# A minibinder against pyrrolysine–tRNA ligase

An arginine on a helix of the target, an archaeal pyrrolysine–tRNA ligase, stood out at this site, with several side chains of the starting binder gathered around it. That binder was a helical protein of 94 residues. All structures and binding effects described here were computed, and none was measured.

Target: MVIEWSPSQKQRLRELGRADEGGMEFETVVERDEAFTKEVAYYQSINRKEIRNIQERRERHLLAKVEENIAEALIADGFLEVRTPTIISGNALVKMGIDHNHPLREQVFWLDGSRCLRPMLAPNLYFLMRHLKRNVRMPLQMFEIGTCYRKESHGSNHLEEFTMLNLVEMASMDDPAVRLRHHIQTVMGAIGLEYELSECESDVYGRTIDVEVNGVEVASAALGPHKLDPAHGITDAWSGVGFGLERLLMVKNAENNIKKVGRSLIYLGGARLDI

Starting binder: MKLTKDEKNELLDAIEPVEDYVVVIYFALLSEAEELGSGKISFDFTDEQLEKKMEILKEYGIDTSSKEEALKQIKLVNELANFFVDLTKLIENA

Structure prediction before any mutation:
Amino acid sequence: MVIEWSPSQKQRLRELGRADEGGMEFETVVERDEAFTKEVAYYQSINRKEIRNIQERRERHLLAKVEENIAEALIADGFLEVRTPTIISGNALVKMGIDHNHPLREQVFWLDGSRCLRPMLAPNLYFLMRHLKRNVRMPLQMFEIGTCYRKESHGSNHLEEFTMLNLVEMASMDDPAVRLRHHIQTVMGAIGLEYELSECESDVYGRTIDVEVNGVEVASAALGPHKLDPAHGITDAWSGVGFGLERLLMVKNAENNIKKVGRSLIYLGGARLDI
Amino acid sequence: MKLTKDEKNELLDAIEPVEDYVVVIYFALLSEAEELGSGKISFDFTDEQLEKKMEILKEYGIDTSSKEEALKQIKLVNELANFFVDLTKLIENA
């Protein structure tokens, strides 16, 4: 005669922040349900206290602070900050090799037959690599931090709107591989994370370099010139890396729930709203 | 004759809309995994692969009446894409 938390009660307590998933046993359903009500009230009280603490600290959202720290470090190192449109043409995706048959195509939020919400920053950065090189002294160093959009399965630990950092340096006098390692260090140093690099092969970009923290990929990097570059008007060598900022923050804070660090209607700074 | 920086930029801006039109079709024609991986159109394709490229051309307003005409159009797109790469280099180095 063992009565435990129901699956829905377990899920609710986990949402409220109860870390211990160890079972409790009750003699009656009435006793279990009364204990559940008390546990809910207890965790709701903790969450309300944390929300008041957040209000009193008068600090930026943690994701915004990470964005600010990274941007400041890159600007100090000579990078131009750019802000490009979030609505792009489907032709920009075709030029990245993302046509009707590519799996990523299914994840694109289409506004109409020809325009979509950007699933990545790369198409706009390639455009700027071609056009900004006419206006700046080489090397061209630029970065964007901005929202990207991809459809995801319901219940996945991914947000459909997420924050990417992409940076690129083109036409350096130094070896692009050396420059790439420097740029990764600049970003990871601004966040305060130790990392490892590993080489991978991508069907689109060929050989890539992944940035990992404790076995978790937090960034992907590539070196040019690339086979796609001439079609984009790019003939110079370059180094580039893209980071998912919510992923970085989850790793830094040992957080498993992306909604606690990213965009949310149900959490504020990791504290569960009383809903 | 040497071109000024402004003259180079004017020429590059003038060709860009036409270049972009050709390049988009070129990338769409990389319809096989080997082609996308290499970045090059393979011209030893099967009849089925050619028919797939004919449908792609049609999506971009190039309606071909025969496989012979389709091959001609695919070759033209390939040549034009390469031409714009070379033209961009020529202008940049002038």
């Amino acid at each position: 005669m063992v009565i435990e938390w129901s699956p829905s009660q377990k899920q609710r307590l986990r949402e409220l922040g109860r870390a211990d998933e160890g079972g409790m046993e009750f003699e009656t359903v009435v006793e279990r349900d009364e204990a559940f009500t008390k546990e809910v009230a207890y965790y709701q009280s903790i969450n309300r206290k944390e929300i008041r603490n957040i209000q009193e600290r008068r600090e930026r959202h943690l994701l915004a602070k990470v964005e600010e720290n990274i941007a400041e470090a890159l600007i100090a190192d000579g990078f131009l900050e750019v802000r490009t449109p979030t609505i792009i043409s489907g032709n920009a995706l075709v030029k990245m090799g993302i046509d009707h048959n590519h799996p990523l195509r299914e994840q694109v939020f289409w506004l109409d037959g020809s325009r979509c919400l950007r699933p990545m920053l790369a198409p706009n950065l390639y455009f700027l690599m071609r056009h900004l090189k006419r206006n700046v002294r080489m090397p061209l160093q630029m970065f964007e931090i901005g929202t990207c959009y991809r459809k995801e399965s319901h219940g996945s630990n991914h947000l459909e709107e997420f924050t990417m950092l992409n940076l690129v340096e083109m036409a350096s006098m130094d070896d692009p591989a050396v420059r790439l390692r420097h740029h990764i260090q600049t970003v990871m140093g601004a966040i305060g994370l130790e990392y490892e690099l590993s080489e991978c092969e991508s069907d689109v970009y060929g050989r890539t370099i992944d940035v990992e923290v404790n076995g978790v990929e937090v960034a992907s990097a590539a070196l040019g010139p690339h086979k796609l570059d001439p079609a984009h008007g790019i003939t110079d060598a370059w180094s580039g890396v893209g980071f998912g900022l919510e992923r970085l923050l989850m790793v830094k804070n040992a957080e498993n729930n992306i909604k606690k660090v990213g965009r949310s209607l149900i959490y504020l700074g990791g504290a569960r709203l009383d809903i | 004759m040497k071109l000024t920086k402004d003259e180079k930029n004017e020429l590059l801006d003038a060709i860009e809309p036409v270049e972009d039109y050709v390049v988009v079709i070129y990338f769409a024609l990389l319809s096989e995994a080997e082609e996308l991986g290499s970045g090059k159109i393979s011209f030893d394709f099967t009849d089925e692969q050619l028919e797939k490229k004919m449908e792609i051309l049609k999506e971009y307003g190039i309606d071909t009446s025969s496989k012979e005409e389709a091959l001609k159009q695919i070759k033209l797109v390939n040549e034009l894409a390469n031409f714009f790469v070379d033209l961009t280099k020529l202008i940049e180095n002038a």

Each mutant carried one or more swaps in the binder and was compared with the template, meaning the best design up to that point.

## Along helix 1

Val24Asp replaced a valine that rested against target Asn91 and Lys95. The predicted outcome was a loss of binding. The mutant could not be placed reliably on the target. Despite the nearby lysine, a carboxylate was probably a poor substitute for nonpolar surface, since it is costly to strip of water.

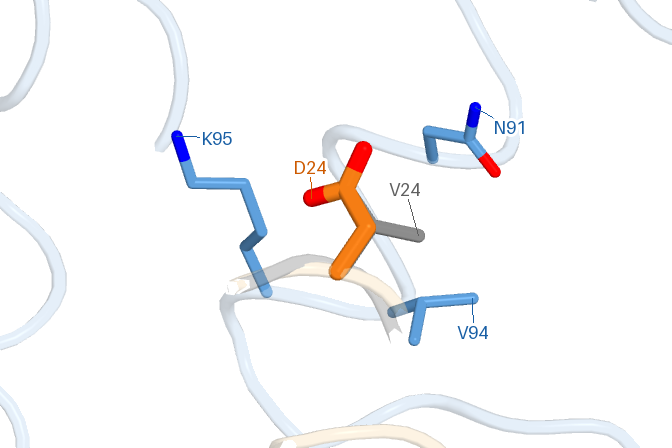
Val24Asp overlaid on the earlier pose near target Asn91, Val94 and Lys95, with the old side chain gray, the new one orange and target residues blue. Throughout, dashed lines are the polar contacts of just the one model drawn; the discussion ignores those that don't recur across predictions.

Asp13Glu lengthened the side chain that formed a salt bridge with target Arg134. With this swap, recognition of the target was expected to deteriorate. No dependable binding arrangement emerged. Because the charge was unchanged, the reach of the side chain may have mattered.

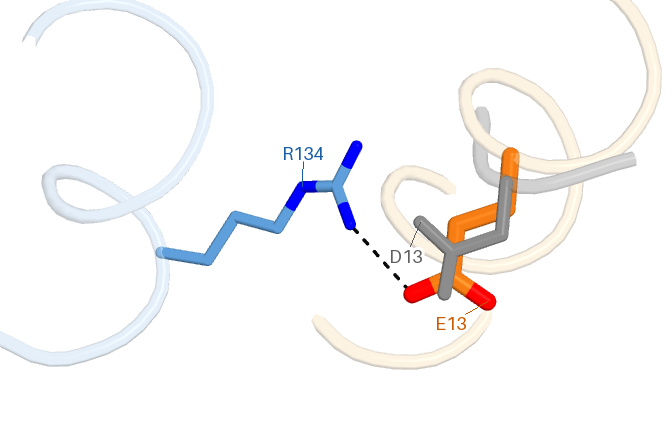
Asp13Glu beside target Arg134.

Asp13Phe put an aromatic ring in place of the same salt-bridging aspartate. In this mutant, predicted recognition was poorer than in the template. Its position on the target was again uncertain. Both results suggested that Arg134 was best met here by a short acid.

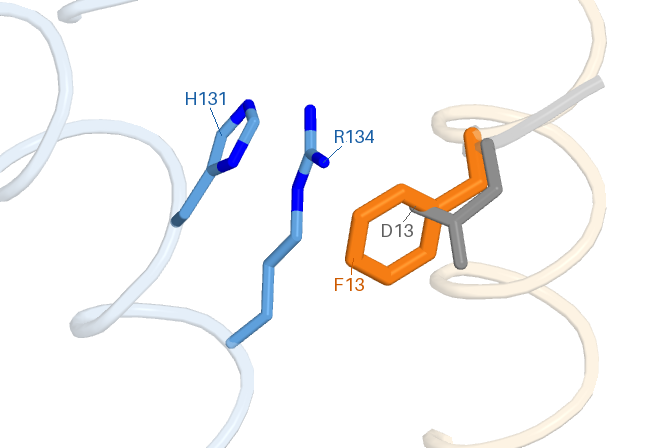
Asp13Phe beside target His131 and Arg134.

Ala28Tyr enlarged a residue that only grazed target Val94 and Asp99. Modelled binding was weaker. The complex was too uncertain to assign contacts, though the ring may have been awkward to accommodate.

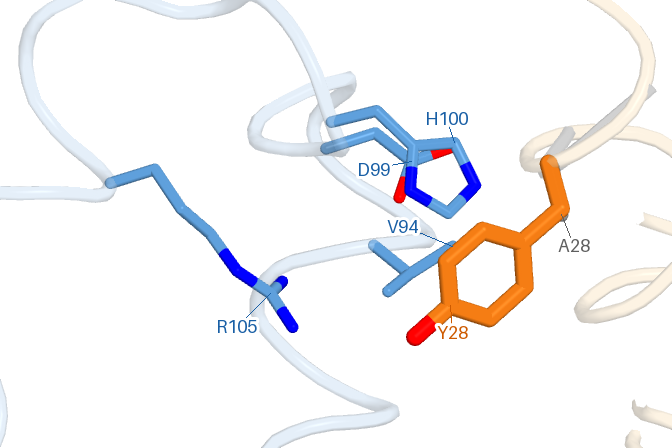
Ala28Tyr with target Val94, Asp99, His100 and Arg105.

Phe27His altered a ring that lay against target Val94, Lys95, Leu228 and Ala231. The computed complex appeared less stable than the template's. No convincing pose was found, perhaps because a polar imidazole was ill suited to this largely nonpolar patch.

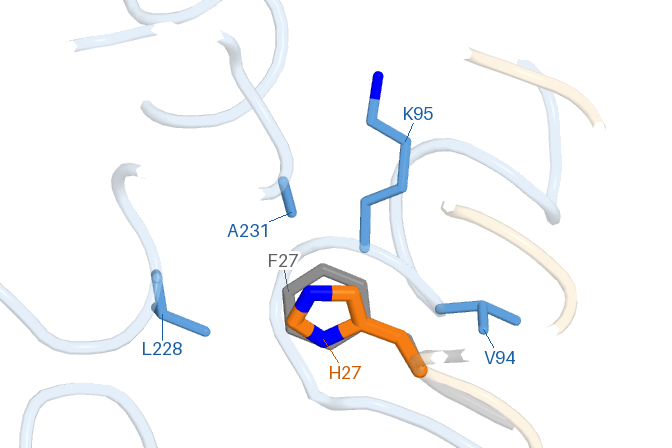
Phe27His among target Val94, Lys95, Leu228 and Ala231.

Phe27Met exchanged the same ring for a flexible chain. The predicted outcome was a gain in binding, and the mutant became the template. Met27 kept the contacts with target Val94, Lys95 and Ala231 but not Leu228. Elsewhere, binder Glu16 settled against target Arg130, and binder Glu92 hydrogen-bonded to target Thr235. Together with the histidine result, this suggested that the patch needed nonpolar character but not a ring.

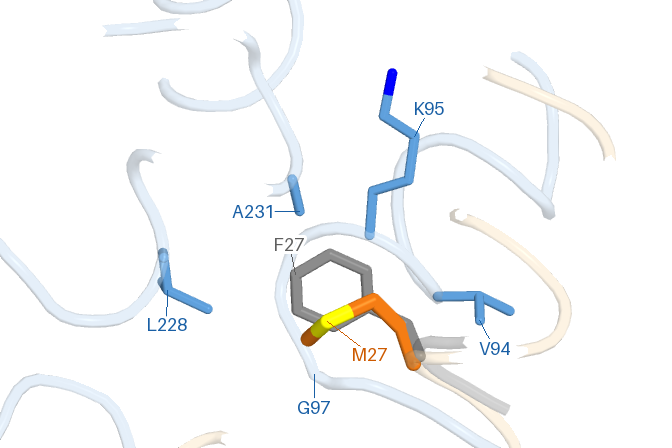
Phe27Met among target Val94, Lys95, Gly97, Leu228 and Ala231.

## The loop after helix 1 and its surroundings

Ala33Lys changed a loop residue with no lasting contact with the target. Recognition was predicted to improve, and the swap was carried forward. Lys33 made no lasting contact either, but its neighbours shifted. Binder Glu35 met target Lys227, and binder Leu36 left target Gly97 for Pro230. Meanwhile, binder Gly37 lost its backbone hydrogen bond to Lys227, and binder Glu32 approached the like charge of target Asp99. These mixed changes did not clearly explain the gain, which may have come indirectly through loop shape.

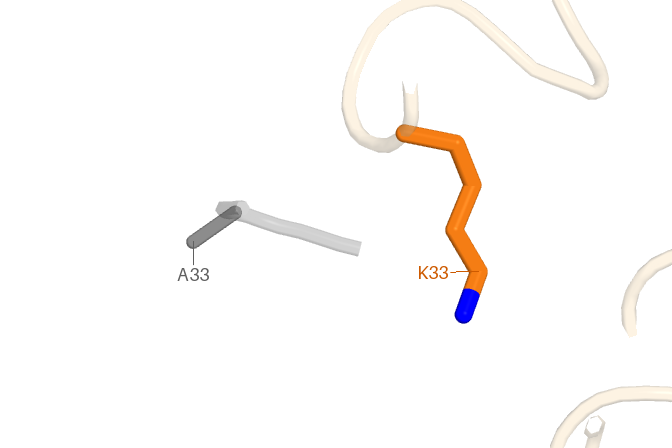
Ala33Lys, with the old binder overlaid on the new pose and no target residue near enough to draw.

Ala28Val + Glu35Gln + Glu59Asp changed a residue at the fringe of target Val94 and Asp99, one lying against target Lys227, and one in helix 2 that hydrogen-bonded to target His100. Predicted recognition was poorer than in the template. Val28 packed against Val94 and Gln35 stayed on Lys227, but Asp59 no longer held His100. Binder Tyr60 also lost a hydrogen bond to target Asn91. Losing these bonds may have outweighed the added packing, though no single swap could be blamed.

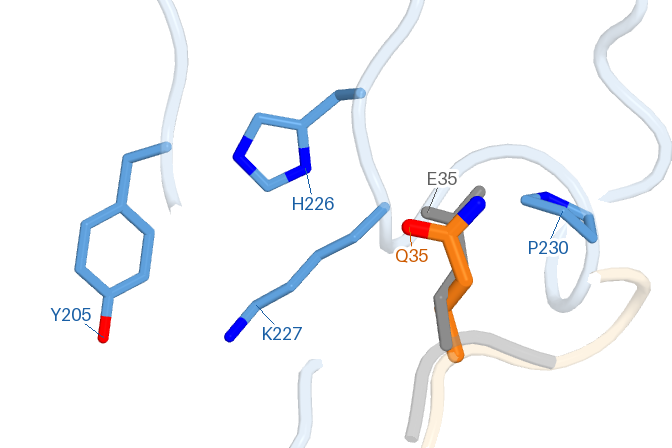
Glu35Gln with target Tyr205, His226, Lys227 and Pro230.

## Around the target's Arg130 and Arg134

Thr88Tyr enlarged a helix 3 residue that just brushed target Arg130. Computed binding was about the same, so the template was kept. Tyr88 lay against Arg130 and hydrogen-bonded to both it and Arg134, while binder Glu16 lost its packing against target Arg130 and His131. The tyrosine seemed to trade one set of contacts for another.

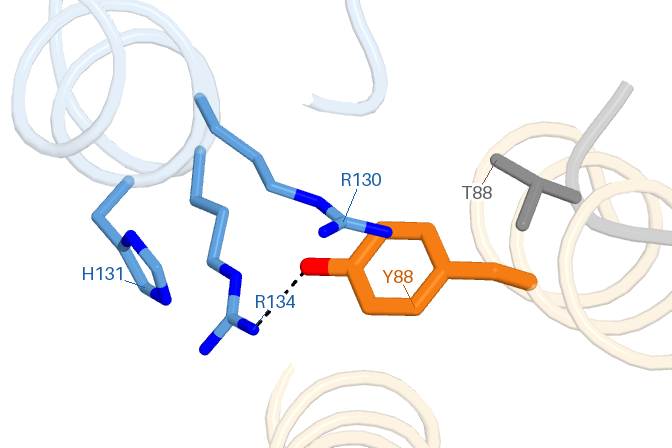
Thr88Tyr with target Arg130, His131 and Arg134.

Glu16Leu removed a glutamate that leaned on target Arg130 and His131 and hydrogen-bonded to the histidine. The modelled complex appeared less stable than the template's. Leu16 made only glancing contact with Arg130, His131 and Arg134. A hydrocarbon side chain could offer neither the hydrogen bond nor a countercharge to this basic surface, which probably explained the loss.

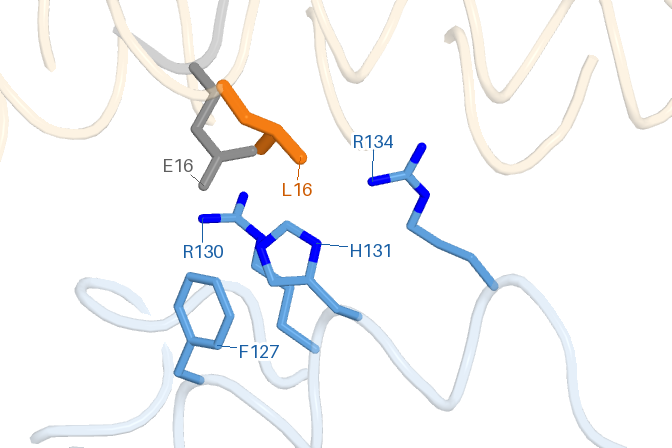
Glu16Leu with target Phe127, Arg130, His131 and Arg134.

Thr46Ser + Ile56Val + Thr88Tyr combined swaps at a loop residue with no persistent target contact, a helix 2 residue that grazed target His100, and the threonine near target Arg130. The predicted outcome was a gain in binding, and all three entered the template. Tyr88 again bonded to both arginines, while Ser46 and Val56 made no steady contact. Binder Lys89 came against target Thr235, and binder Val85 left target Pro230. Since the tyrosine alone had made no real difference, the smaller swaps may have helped the binder settle, but their shares could not be separated.

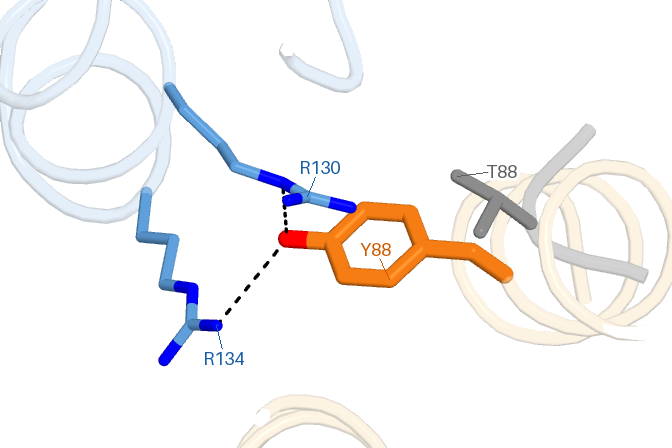
Thr88Tyr with target Arg130 and Arg134.

## The target's Pro230 side and the edges of the site

Gly37Phe added a ring at a loop position that by then had no stable target contact. Recognition was expected to improve, and this mutant became the template. Phe37 covered target Pro230 and Ala231, while binder Leu36 moved off them and replaced binder Glu35 against target Lys227. An aromatic face pairs well with a proline ring, and burying this nonpolar surface plausibly supplied the gain.

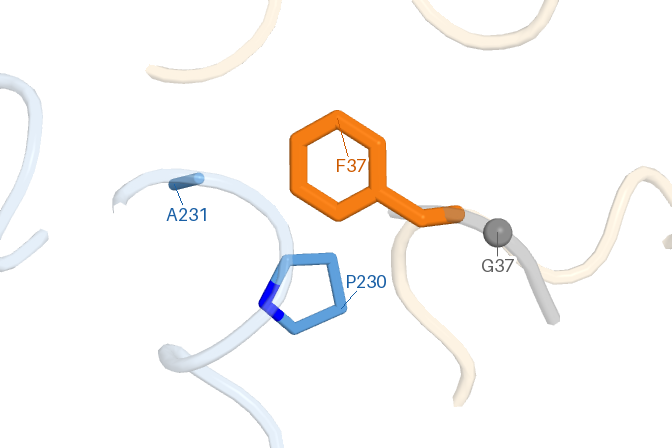
Gly37Phe against target Pro230 and Ala231.

Asn9Leu + Glu19Lys + Glu59Gln altered a residue in light contact with target Arg134, a salt bridge to target Arg130, and the hydrogen bond to target His100. Predicted recognition was poorer than in the template. Leu9 packed against target Lys133 and Arg134, Lys19 bonded to the backbone of target Pro230, and Gln59 let go of His100. Binder Asp13 and Glu16 took up salt bridges with Arg130, but binder Lys5 and Tyr88 lost their hydrogen bonds to Arg134. The charge reversal may have unsettled this network, although it was not tested alone.

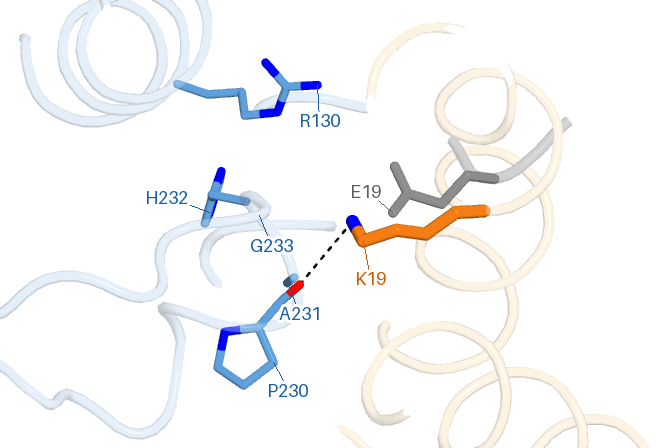
Glu19Lys with target Arg130, Pro230, Ala231, His232 and Gly233.

Val23Ile + Ala28Tyr + Glu34Ala changed a valine resting on target Lys95 and Ala231, the alanine near target Val94 and Asp99, and a glutamate that skimmed target Lys227. Modelled binding was weaker. Ile23 and Ala34 kept much the same contacts. Tyr28 packed against target Val94, Asp99 and His100 and hydrogen-bonded to target Arg105, but binder Met27 lost touch with Ala231. The added bulk may have disturbed the fit, consistent with the earlier tyrosine mutant, though the other swaps could have contributed.

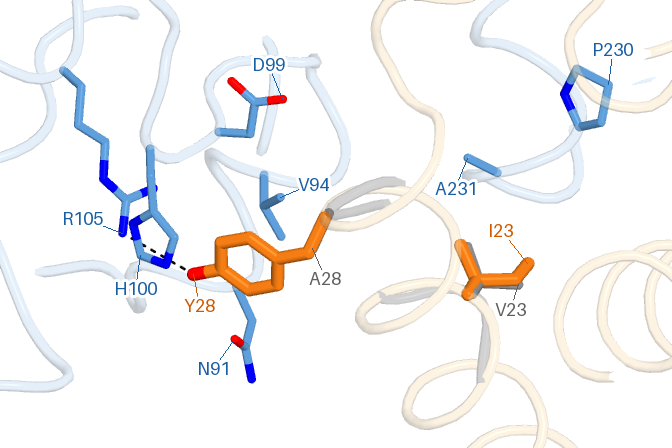
Ala28Tyr and Val23Ile with target Asn91, Val94, Asp99, His100, Arg105, Pro230 and Ala231.

Asn9Gln + Leu12Glu + Phe37Val replaced two residues at the margin of target Arg134 and the ring on target Pro230 and Ala231. The computed complex appeared far less stable than the template's. Gln9 made only faint contact. Glu12 formed a salt bridge with Arg134, but binder Asp13 lost its own. Val37 lay against target Asp203 and Val204 instead, and binder Leu36 left target Lys227. Both ends of the interface seemed to have been disrupted, and the loss could not be assigned to one swap.

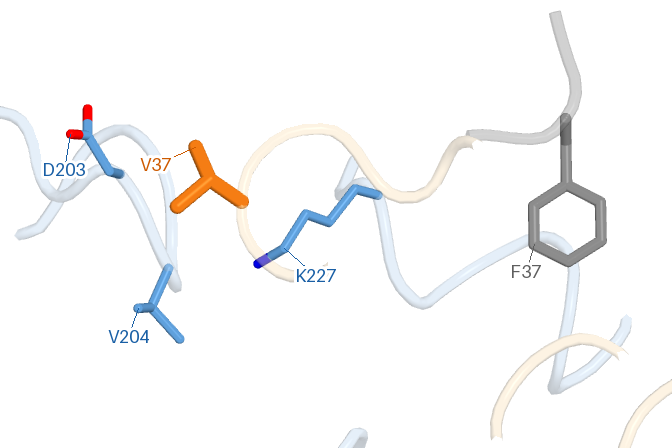
Phe37Val with target Asp203, Val204 and Lys227, with the old binder overlaid on the new pose.

## The resulting interface

The best design carried Phe27Met + Ala33Lys + Gly37Phe + Thr46Ser + Ile56Val + Thr88Tyr. It was predicted to bind far better than the starting binder, with a confidently modelled interface.

Final binder: MKLTKDEKNELLDAIEPVEDYVVVIYMALLSEKEELFSGKISFDFSDEQLEKKMEVLKEYGIDTSSKEEALKQIKLVNELANFFVDLYKLIENA

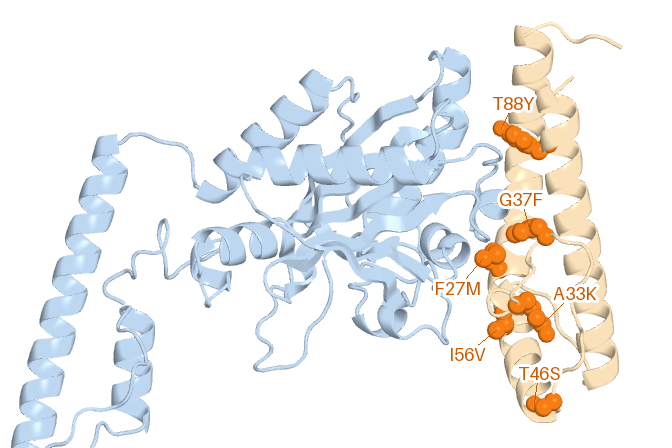
The whole final complex, with the target pale blue, the binder pale orange and the side chains that differ from the start as orange spheres.

The predictions favored acids facing the target's basic surface: binder Asp13 at Arg134, Glu16 at His131, Glu19 at Arg130, Asp20 at Lys95 and Glu92 at Lys133. Hydrogen bonds ran from binder Lys5 to the backbone of target Arg134, from Ser31 to target Asp99, from Glu59 to target His100, and from Tyr88 to both arginines, though that tyrosine brought no gain alone.

They also favored nonpolar side chains in the middle and on the loop. Binder Val23, Val24 and Met27 covered the patch around target Val94, Lys95 and Ala231, while binder Leu36 and Phe37 covered target Lys227, Pro230 and Ala231.

They disfavored aspartate at binder position 24, histidine at 27, tyrosine at 28, leucine at 16, and either a longer acid or a ring at 13. Changes to Glu19, Glu59 and Phe37 appeared only in combined mutants that fared worse, so the case for keeping the two glutamates was less direct than that for Phe37, which had also helped on its own.